Q: A phenylalanine on a strand, with an aspartate and an arginine close by in sequence, marks this site on a plant Sm domain-containing protein. How does an antibody Fv fit it?

Target: MSGDAASAQPTGSAKTPNDFLKSIKGRPVVVKLNSGVDYRGILACLDGYMNIAMEQTEEYVNGQLKNKYGDAFIRGNNVLYISTTKMTLGD

Starting Fv: VH: EVQLVQSGAEVKKPGESLKISCRGSGYTDDFNIDGWVRQMPGKGLEWMGIIFPTFGYARYSPSFQGQVTISADKSINTAYLQWSSLKASDTAMYYCARLELGKNNAFSYLAYWGQGTLVTVSS VL: DIQMTQSPSSLSASVGDRVTITCRASQSINDNLNWYQQKPGKTPKLLIYAASNLESGVPSRFSGSGSGTDFTLTISSLQPEDFATYYCQQSYSPFHRSFGQGTKVEIK

Folding the sequences together gives this model.
Amino acid sequence: MSGDAASAQPTGSAKTPNDFLKSIKGRPVVVKLNSGVDYRGILACLDGYMNIAMEQTEEYVNGQLKNKYGDAFIRGNNVLYISTTKMTLGD
Amino acid sequence: EVQLVQSGAEVKKPGESLKISCRGSGYTDDFNIDGWVRQMPGKGLEWMGIIFPTFGYARYSPSFQGQVTISADKSINTAYLQWSSLKASDTAMYYCARLELGKNNAFSYLAYWGQGTLVTVSS
Amino acid sequence: DIQMTQSPSSLSASVGDRVTITCRASQSINDNLNWYQQKPGKTPKLLIYAASNLESGVPSRFSGSGSGTDFTLTISSLQPEDFATYYCQQSYSPFHRSFGQGTKVEIK
């Protein structure tokens, strides 16, 4: 994104799709599974198939903490959506 | 079945570089996480680190951070372990292993192991 | 760092004996613990994952128990082919999935 978009000129470092992915990496997220289970933790990896690696991961069922896993690796076909503190991302 | 085949034994001198490989086959899906384990002569197993080949995203045990490079080439299903300058203390057996996910995809364990690559570094 | 301490470091037992190996984590890891067997000159082999789940093809004489910080691998009736070194490994920490130091089992 060449700078302030409507213009042809950037105003500092340009933002790219890769820069956006860097901005969500390492952030607290909630991963909602199709089963209704939530995983809350730090997003480490996310691929184009919604496969997820998380750190400091906790499992919640009906708002109650059920397990702590440290690492969690979640296959994308089980993911309903991913949300952050600012907005929910569907998928 | 998943199979991991490692490159052959190496005899090296201190200061030389080395890159060893671990080639996988027999996969049933494309979600692959590979790890490396060191075993010094007469000693136990030591975790070195992992790689997620889709992203080239590697993570290291603290004692190996900065000591080795873990990388992969997804196009040929191959993971690598690399030293820029070998030391005599790098003499060991090196295993690659494939992490598998347990029930509910919340657990991981080393389900498949390569045969090992013996690296000998002596002057 | 999560330190894993195995006990004993070695043992000798007779065929048919019940053998117990323990593994202690320096902090709670819930059930994120795996057990591996390594026979002399061979590659390691997964026995048990998630503290108590027996891997396919592993004889039923092997079992695992525990959660939190204290874990046990049990061989209910030791066989000659069980001569090996046994390792626990925590899979709780993404950066240091540490192994215990190993327990060598010798058959007398």

A: All structures and binding changes here are computed, and none is measured. Numbering is sequential along each chain, and residues without a chain label are the target's. The heavy chain initially faces Cys45, Asp47, Phe73 and Arg75, while the light chain meets Lys68, Tyr69 and Asp71.

Q: Is heavy-chain F55M, in CDR-H2, beneficial, detrimental or neutral?

A: Beneficial, by prediction. Methionine keeps the phenylalanine's contacts with Cys45, Leu46 and Asp47 and adds Asn51 and Ile52. A flexible chain probably follows this surface better than a rigid ring. This becomes the running best.

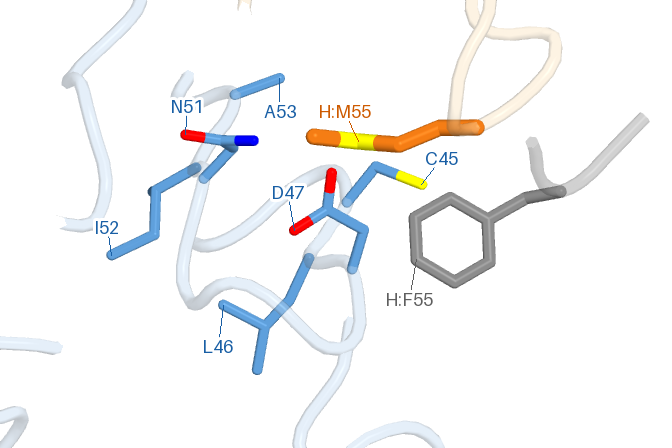
Heavy-chain F55M near Cys45, Asp47 and Ile52, with the old side chain gray, the new one orange and target residues blue. Only one of the repeated predictions is pictured each time, with dashes for its possible hydrogen bonds; the text goes by what most predictions agree on, which may be fewer bonds.

Q: How does heavy-chain F31D with light-chain N30L rate?

A: Very harmful, most likely. The CDR-H1 phenylalanine lay against Asn51 and Arg75, and the CDR-L1 asparagine hydrogen-bonded to Asn67. Neither replacement suits the old role, which may explain why no reliable complex emerges. The pair is dropped.

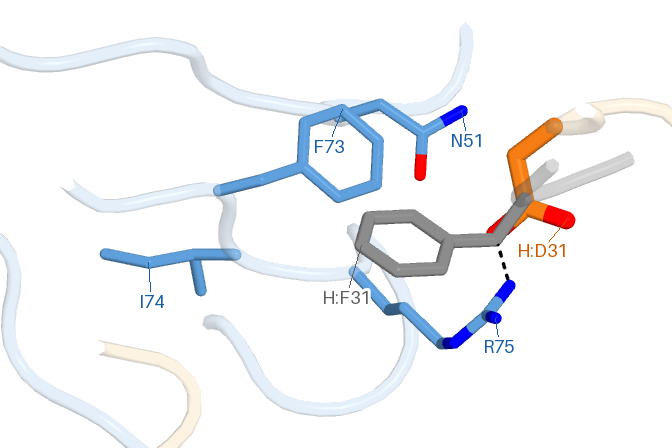
Heavy-chain F31D near Asn51, Phe73 and Arg75.

Q: Does heavy-chain D29E with light-chain F95P damage binding?

A: It doesn't; predicted binding is stable. The CDR-H1 aspartate's salt bridge to Arg75 disappears, as does the CDR-L3 ring's packing on Asp71 and Phe73. Neither seems essential here, but the running best stands.

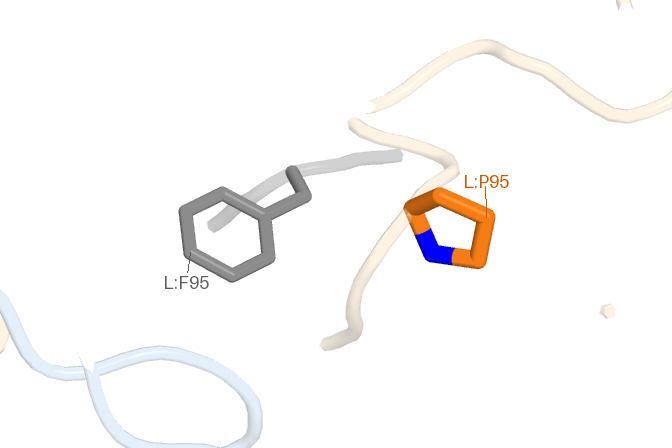
Light-chain F95P, with the old binder laid onto the new pose and no target residue close enough to draw.

Q: Might light-chain Y92W bind more poorly?

A: No; binding should be similar. This CDR-L3 tyrosine touches Lys68 and hydrogen-bonds to its backbone. Tryptophan gives up the bond but also covers Tyr69, apparently an even trade. Tyrosine stays.

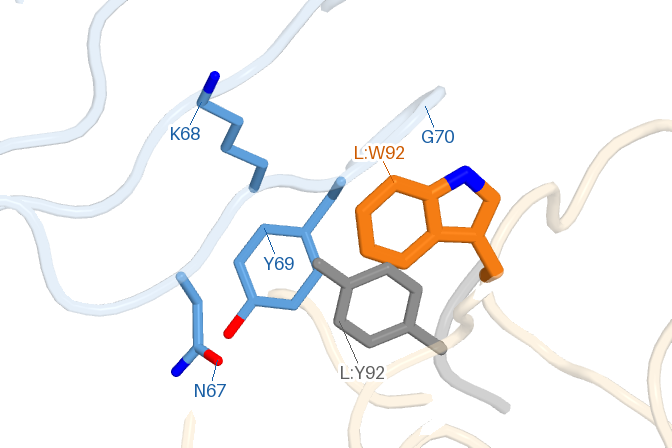
Light-chain Y92W beside Lys68 and Tyr69.

Q: Which label fits heavy-chain D29Q with D30F?

A: Detrimental, in the model. Glutamine loses the Arg75 salt bridge, and phenylalanine only grazes Asn51 and Arg75, where aspartate rested on Tyr49. Losing that bridge was tolerated earlier, so the bulky ring is a suspect, though unproven. Neither is kept.

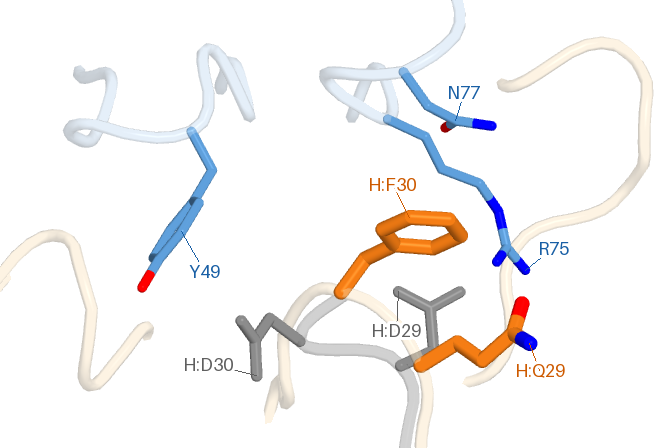
Heavy-chain D30F and D29Q near Tyr49 and Arg75.

Q: How would you rate heavy-chain I33L with R59Y?

A: Harmful, most likely. The isoleucine sat against Phe73, and the arginine formed a salt bridge with Glu55. The variant has no dependable modelled placement. Altered branching or the lost charge could be responsible, and both mutations are set aside.

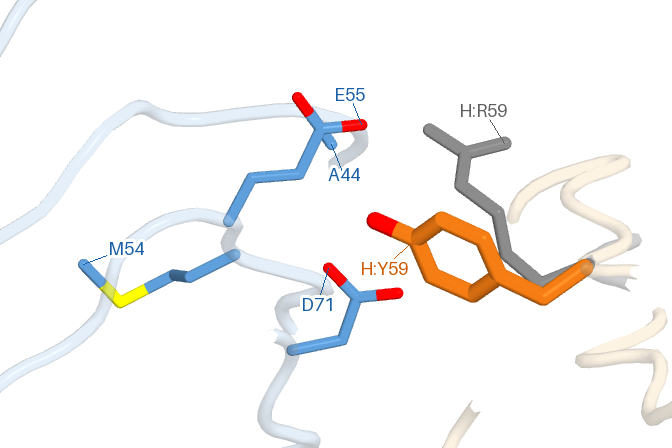
Heavy-chain R59Y near Glu55 and Asp71, with the variant laid onto the earlier design's pose.

Q: Does light-chain P94K with F95L hurt binding?

A: It doesn't; computed binding holds steady. Proline touched only Asp71, whereas lysine adds a backbone hydrogen bond there and reaches Ala72 and Phe73. Leucine loses most of the ring's packing, and light-chain Tyr92 lets go of Lys68. These changes seem to cancel, and the running best remains.

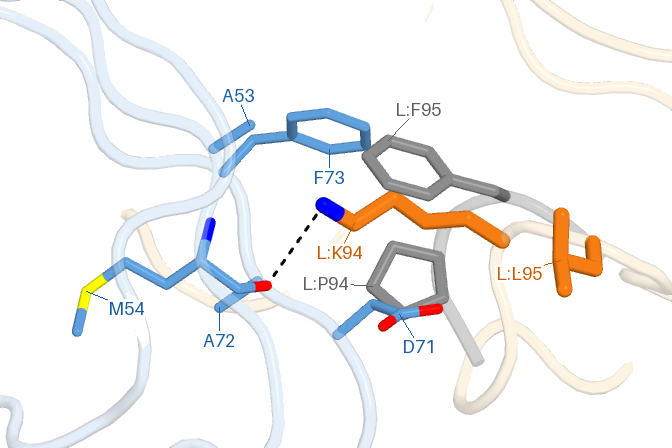
Light-chain P94K and F95L near Asp71, Ala72 and Phe73, with the old binder laid onto the new pose.

Q: Would heavy-chain F52L be expected to bind less well?

A: No; it should bind about equally. Leucine keeps this CDR-H2 position's contact with Phe73 but loses Asn51. New light-chain hydrogen bonds to Lys68 and Asp71 may offset a lost salt bridge between heavy-chain Glu100 and Arg75. Phenylalanine is retained.

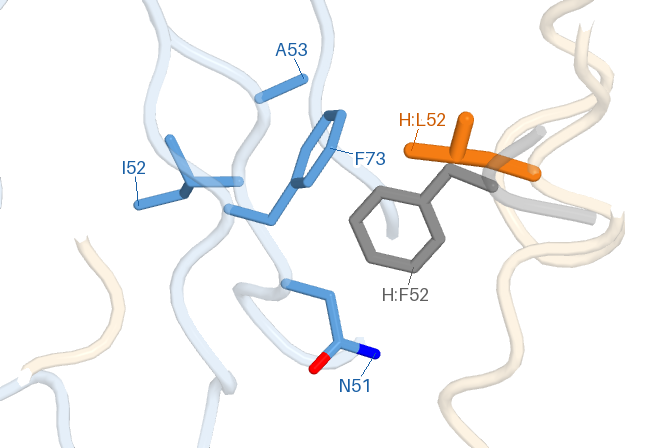
Heavy-chain F52L near Asn51 and Phe73.

Q: Is heavy-chain R59L with A106V beneficial, detrimental or neutral?

A: Detrimental, as modelled. In CDR-H3, valine settles against Tyr69 and Ala72, where alanine only brushed Tyr39 and Tyr69. Leucine, however, cannot pair with Glu55. Both variants lacking the arginine fare worse, suggesting its charge matters, though each has a second mutation. The pair is discarded.

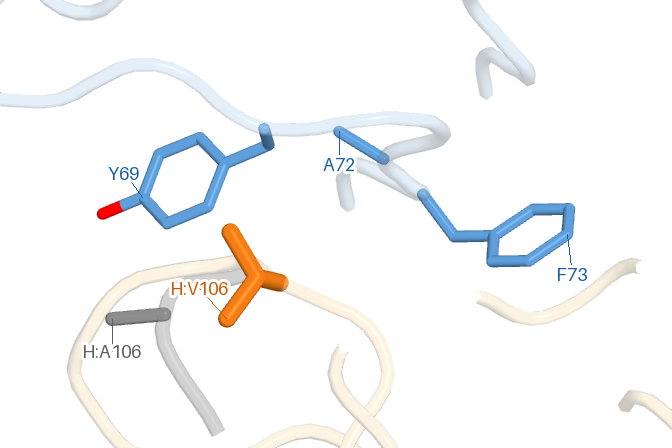
Heavy-chain A106V near Tyr69 and Ala72, with the old binder laid onto the new pose.

Q: What is the rating for heavy-chain I33P?

A: Harmful, most likely. Proline loses the isoleucine's hold on Phe73, and nearby contacts with Asp47, Tyr49 and Asn51 go too. Together with the leucine variant, this suggests that isoleucine's particular shape matters, and it stays.

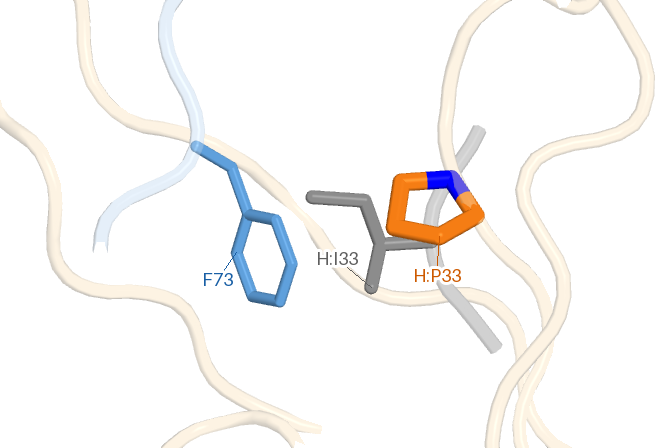
Heavy-chain I33P near Phe73.

Q: Does heavy-chain T54D damage binding?

A: It does; predicted binding suffers. The CDR-H2 threonine hydrogen-bonds to Asp47. Aspartate still touches that residue but replaces the bond with two adjacent negative charges, which presumably repel. Threonine remains.

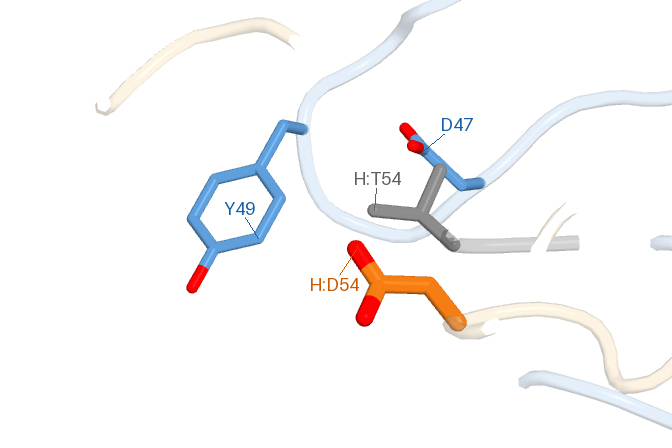
Heavy-chain T54D beside Asp47 and Tyr49.

Q: Might heavy-chain D30N with Y57F bind more poorly?

A: No; it should bind better. Asparagine keeps the Tyr49 contact and adds a backbone hydrogen bond with Asn51. In CDR-H2, phenylalanine retains Cys45 and Ala53 and exchanges Ala44 for Phe73. Shedding a charge and a hydroxyl may suit these surroundings, although their effects cannot be separated. Both enter the running best.

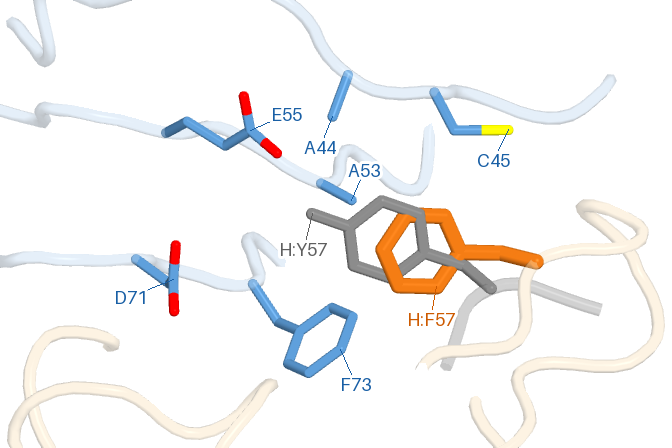
Heavy-chain Y57F near Cys45, Ala53 and Phe73.

Q: How would you label heavy-chain N105G with light-chain F95M?

A: Detrimental, by prediction. The CDR-H3 asparagine only skims the surface around Ile74, as does glycine. Methionine keeps Asp71 and Phe73 and gains a backbone hydrogen bond with Asp71, but leaves Ala53, Met54 and Glu55. Heavy-chain Glu100 also loses its Arg75 salt bridge. Glycine may loosen the loop, and the variant is dropped.

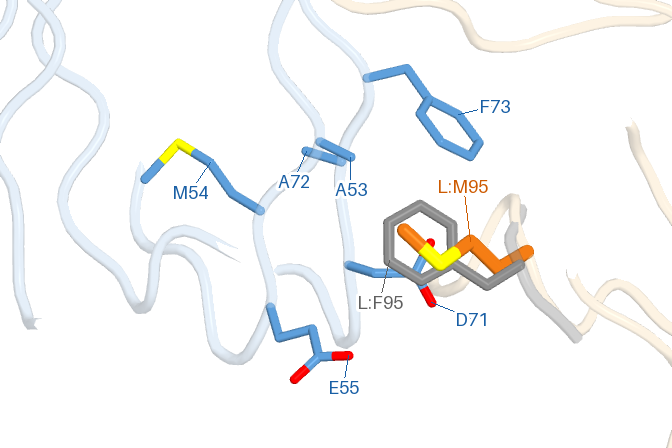
Light-chain F95M near Glu55, Asp71 and Phe73.

Q: How does light-chain P94A with F95M rate?

A: Beneficial, most likely. Methionine makes the same trade as before. Alanine keeps the proline's Phe73 contact and turns packing on Asp71 into hydrogen bonding, including a backbone-to-backbone bond. Proline lacks an amide hydrogen, so supplying one plausibly helps, although the earlier lysine variant gained nothing overall. The pair joins the running best, with neither mutation tested alone.

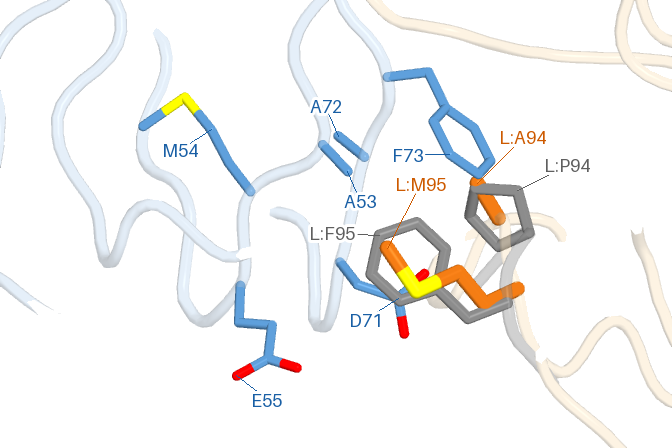
Light-chain F95M and P94A near Asp71, Ala72 and Phe73.

Q: Does heavy-chain F31M harm binding?

A: It does; binding is expected to suffer. Methionine keeps Asn51 and Arg75 but loses Phe73, as does heavy-chain Phe57. Considering the aspartate variant too, an aromatic ring seems preferred, so phenylalanine stays.

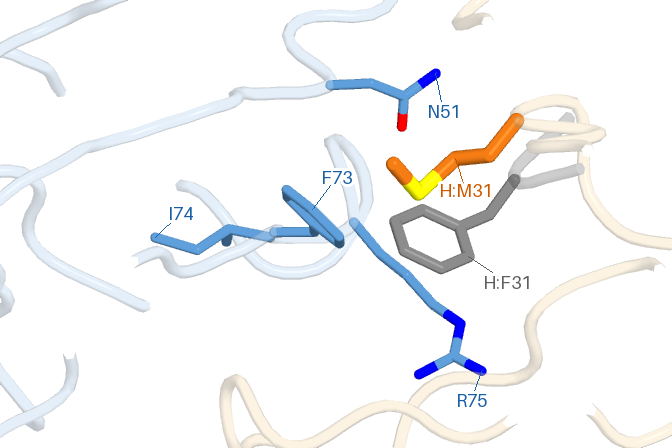
Heavy-chain F31M near Asn51, Phe73 and Arg75.

Q: Which design is best overall?

A: The one with heavy-chain D30N, F55M and Y57F and light-chain P94A and F95M. It is predicted to bind far better than the start, with a confidently modelled interface.

Final Fv: VH: EVQLVQSGAEVKKPGESLKISCRGSGYTDNFNIDGWVRQMPGKGLEWMGIIFPTMGFARYSPSFQGQVTISADKSINTAYLQWSSLKASDTAMYYCARLELGKNNAFSYLAYWGQGTLVTVSS VL: DIQMTQSPSSLSASVGDRVTITCRASQSINDNLNWYQQKPGKTPKLLIYAASNLESGVPSRFSGSGSGTDFTLTISSLQPEDFATYYCQQSYSAMHRSFGQGTKVEIK

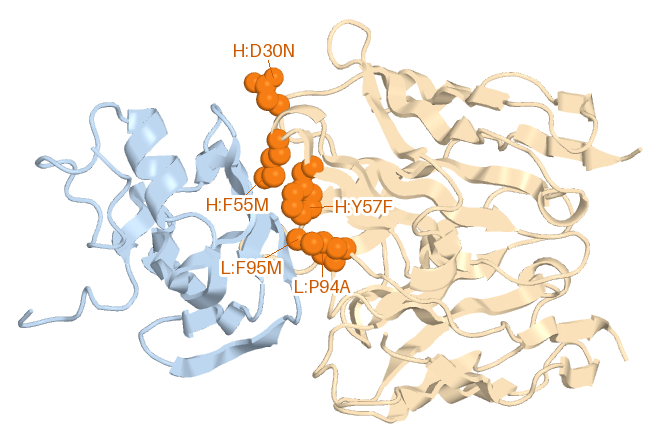
The final complex, with the target pale blue, the binder pale orange and side chains that differ from the start as orange spheres.

Q: What does this target want from a binder?

A: The predictions favor a nonpolar cluster around Phe73, including heavy-chain Phe31, Ile33 and Phe57, with phenylalanine or leucine at heavy-chain position 52. Flexible heavy-chain Met55 suits the patch from Cys45 to Ala53. Polar groups complete the fit: heavy-chain Thr54 at Asp47, heavy-chain Asn30 by Asn51, and light-chain positions 94 and 95 hydrogen-bonding to Asp71. Light-chain position 92 accepts tyrosine or tryptophan.

They argue against a negative charge facing Asp47, losing the ring at heavy-chain position 31, and proline at heavy-chain position 33. Less certainly, because those mutations came in pairs, they discourage replacing heavy-chain Arg59 or Asn105, or putting a ring at heavy-chain position 30.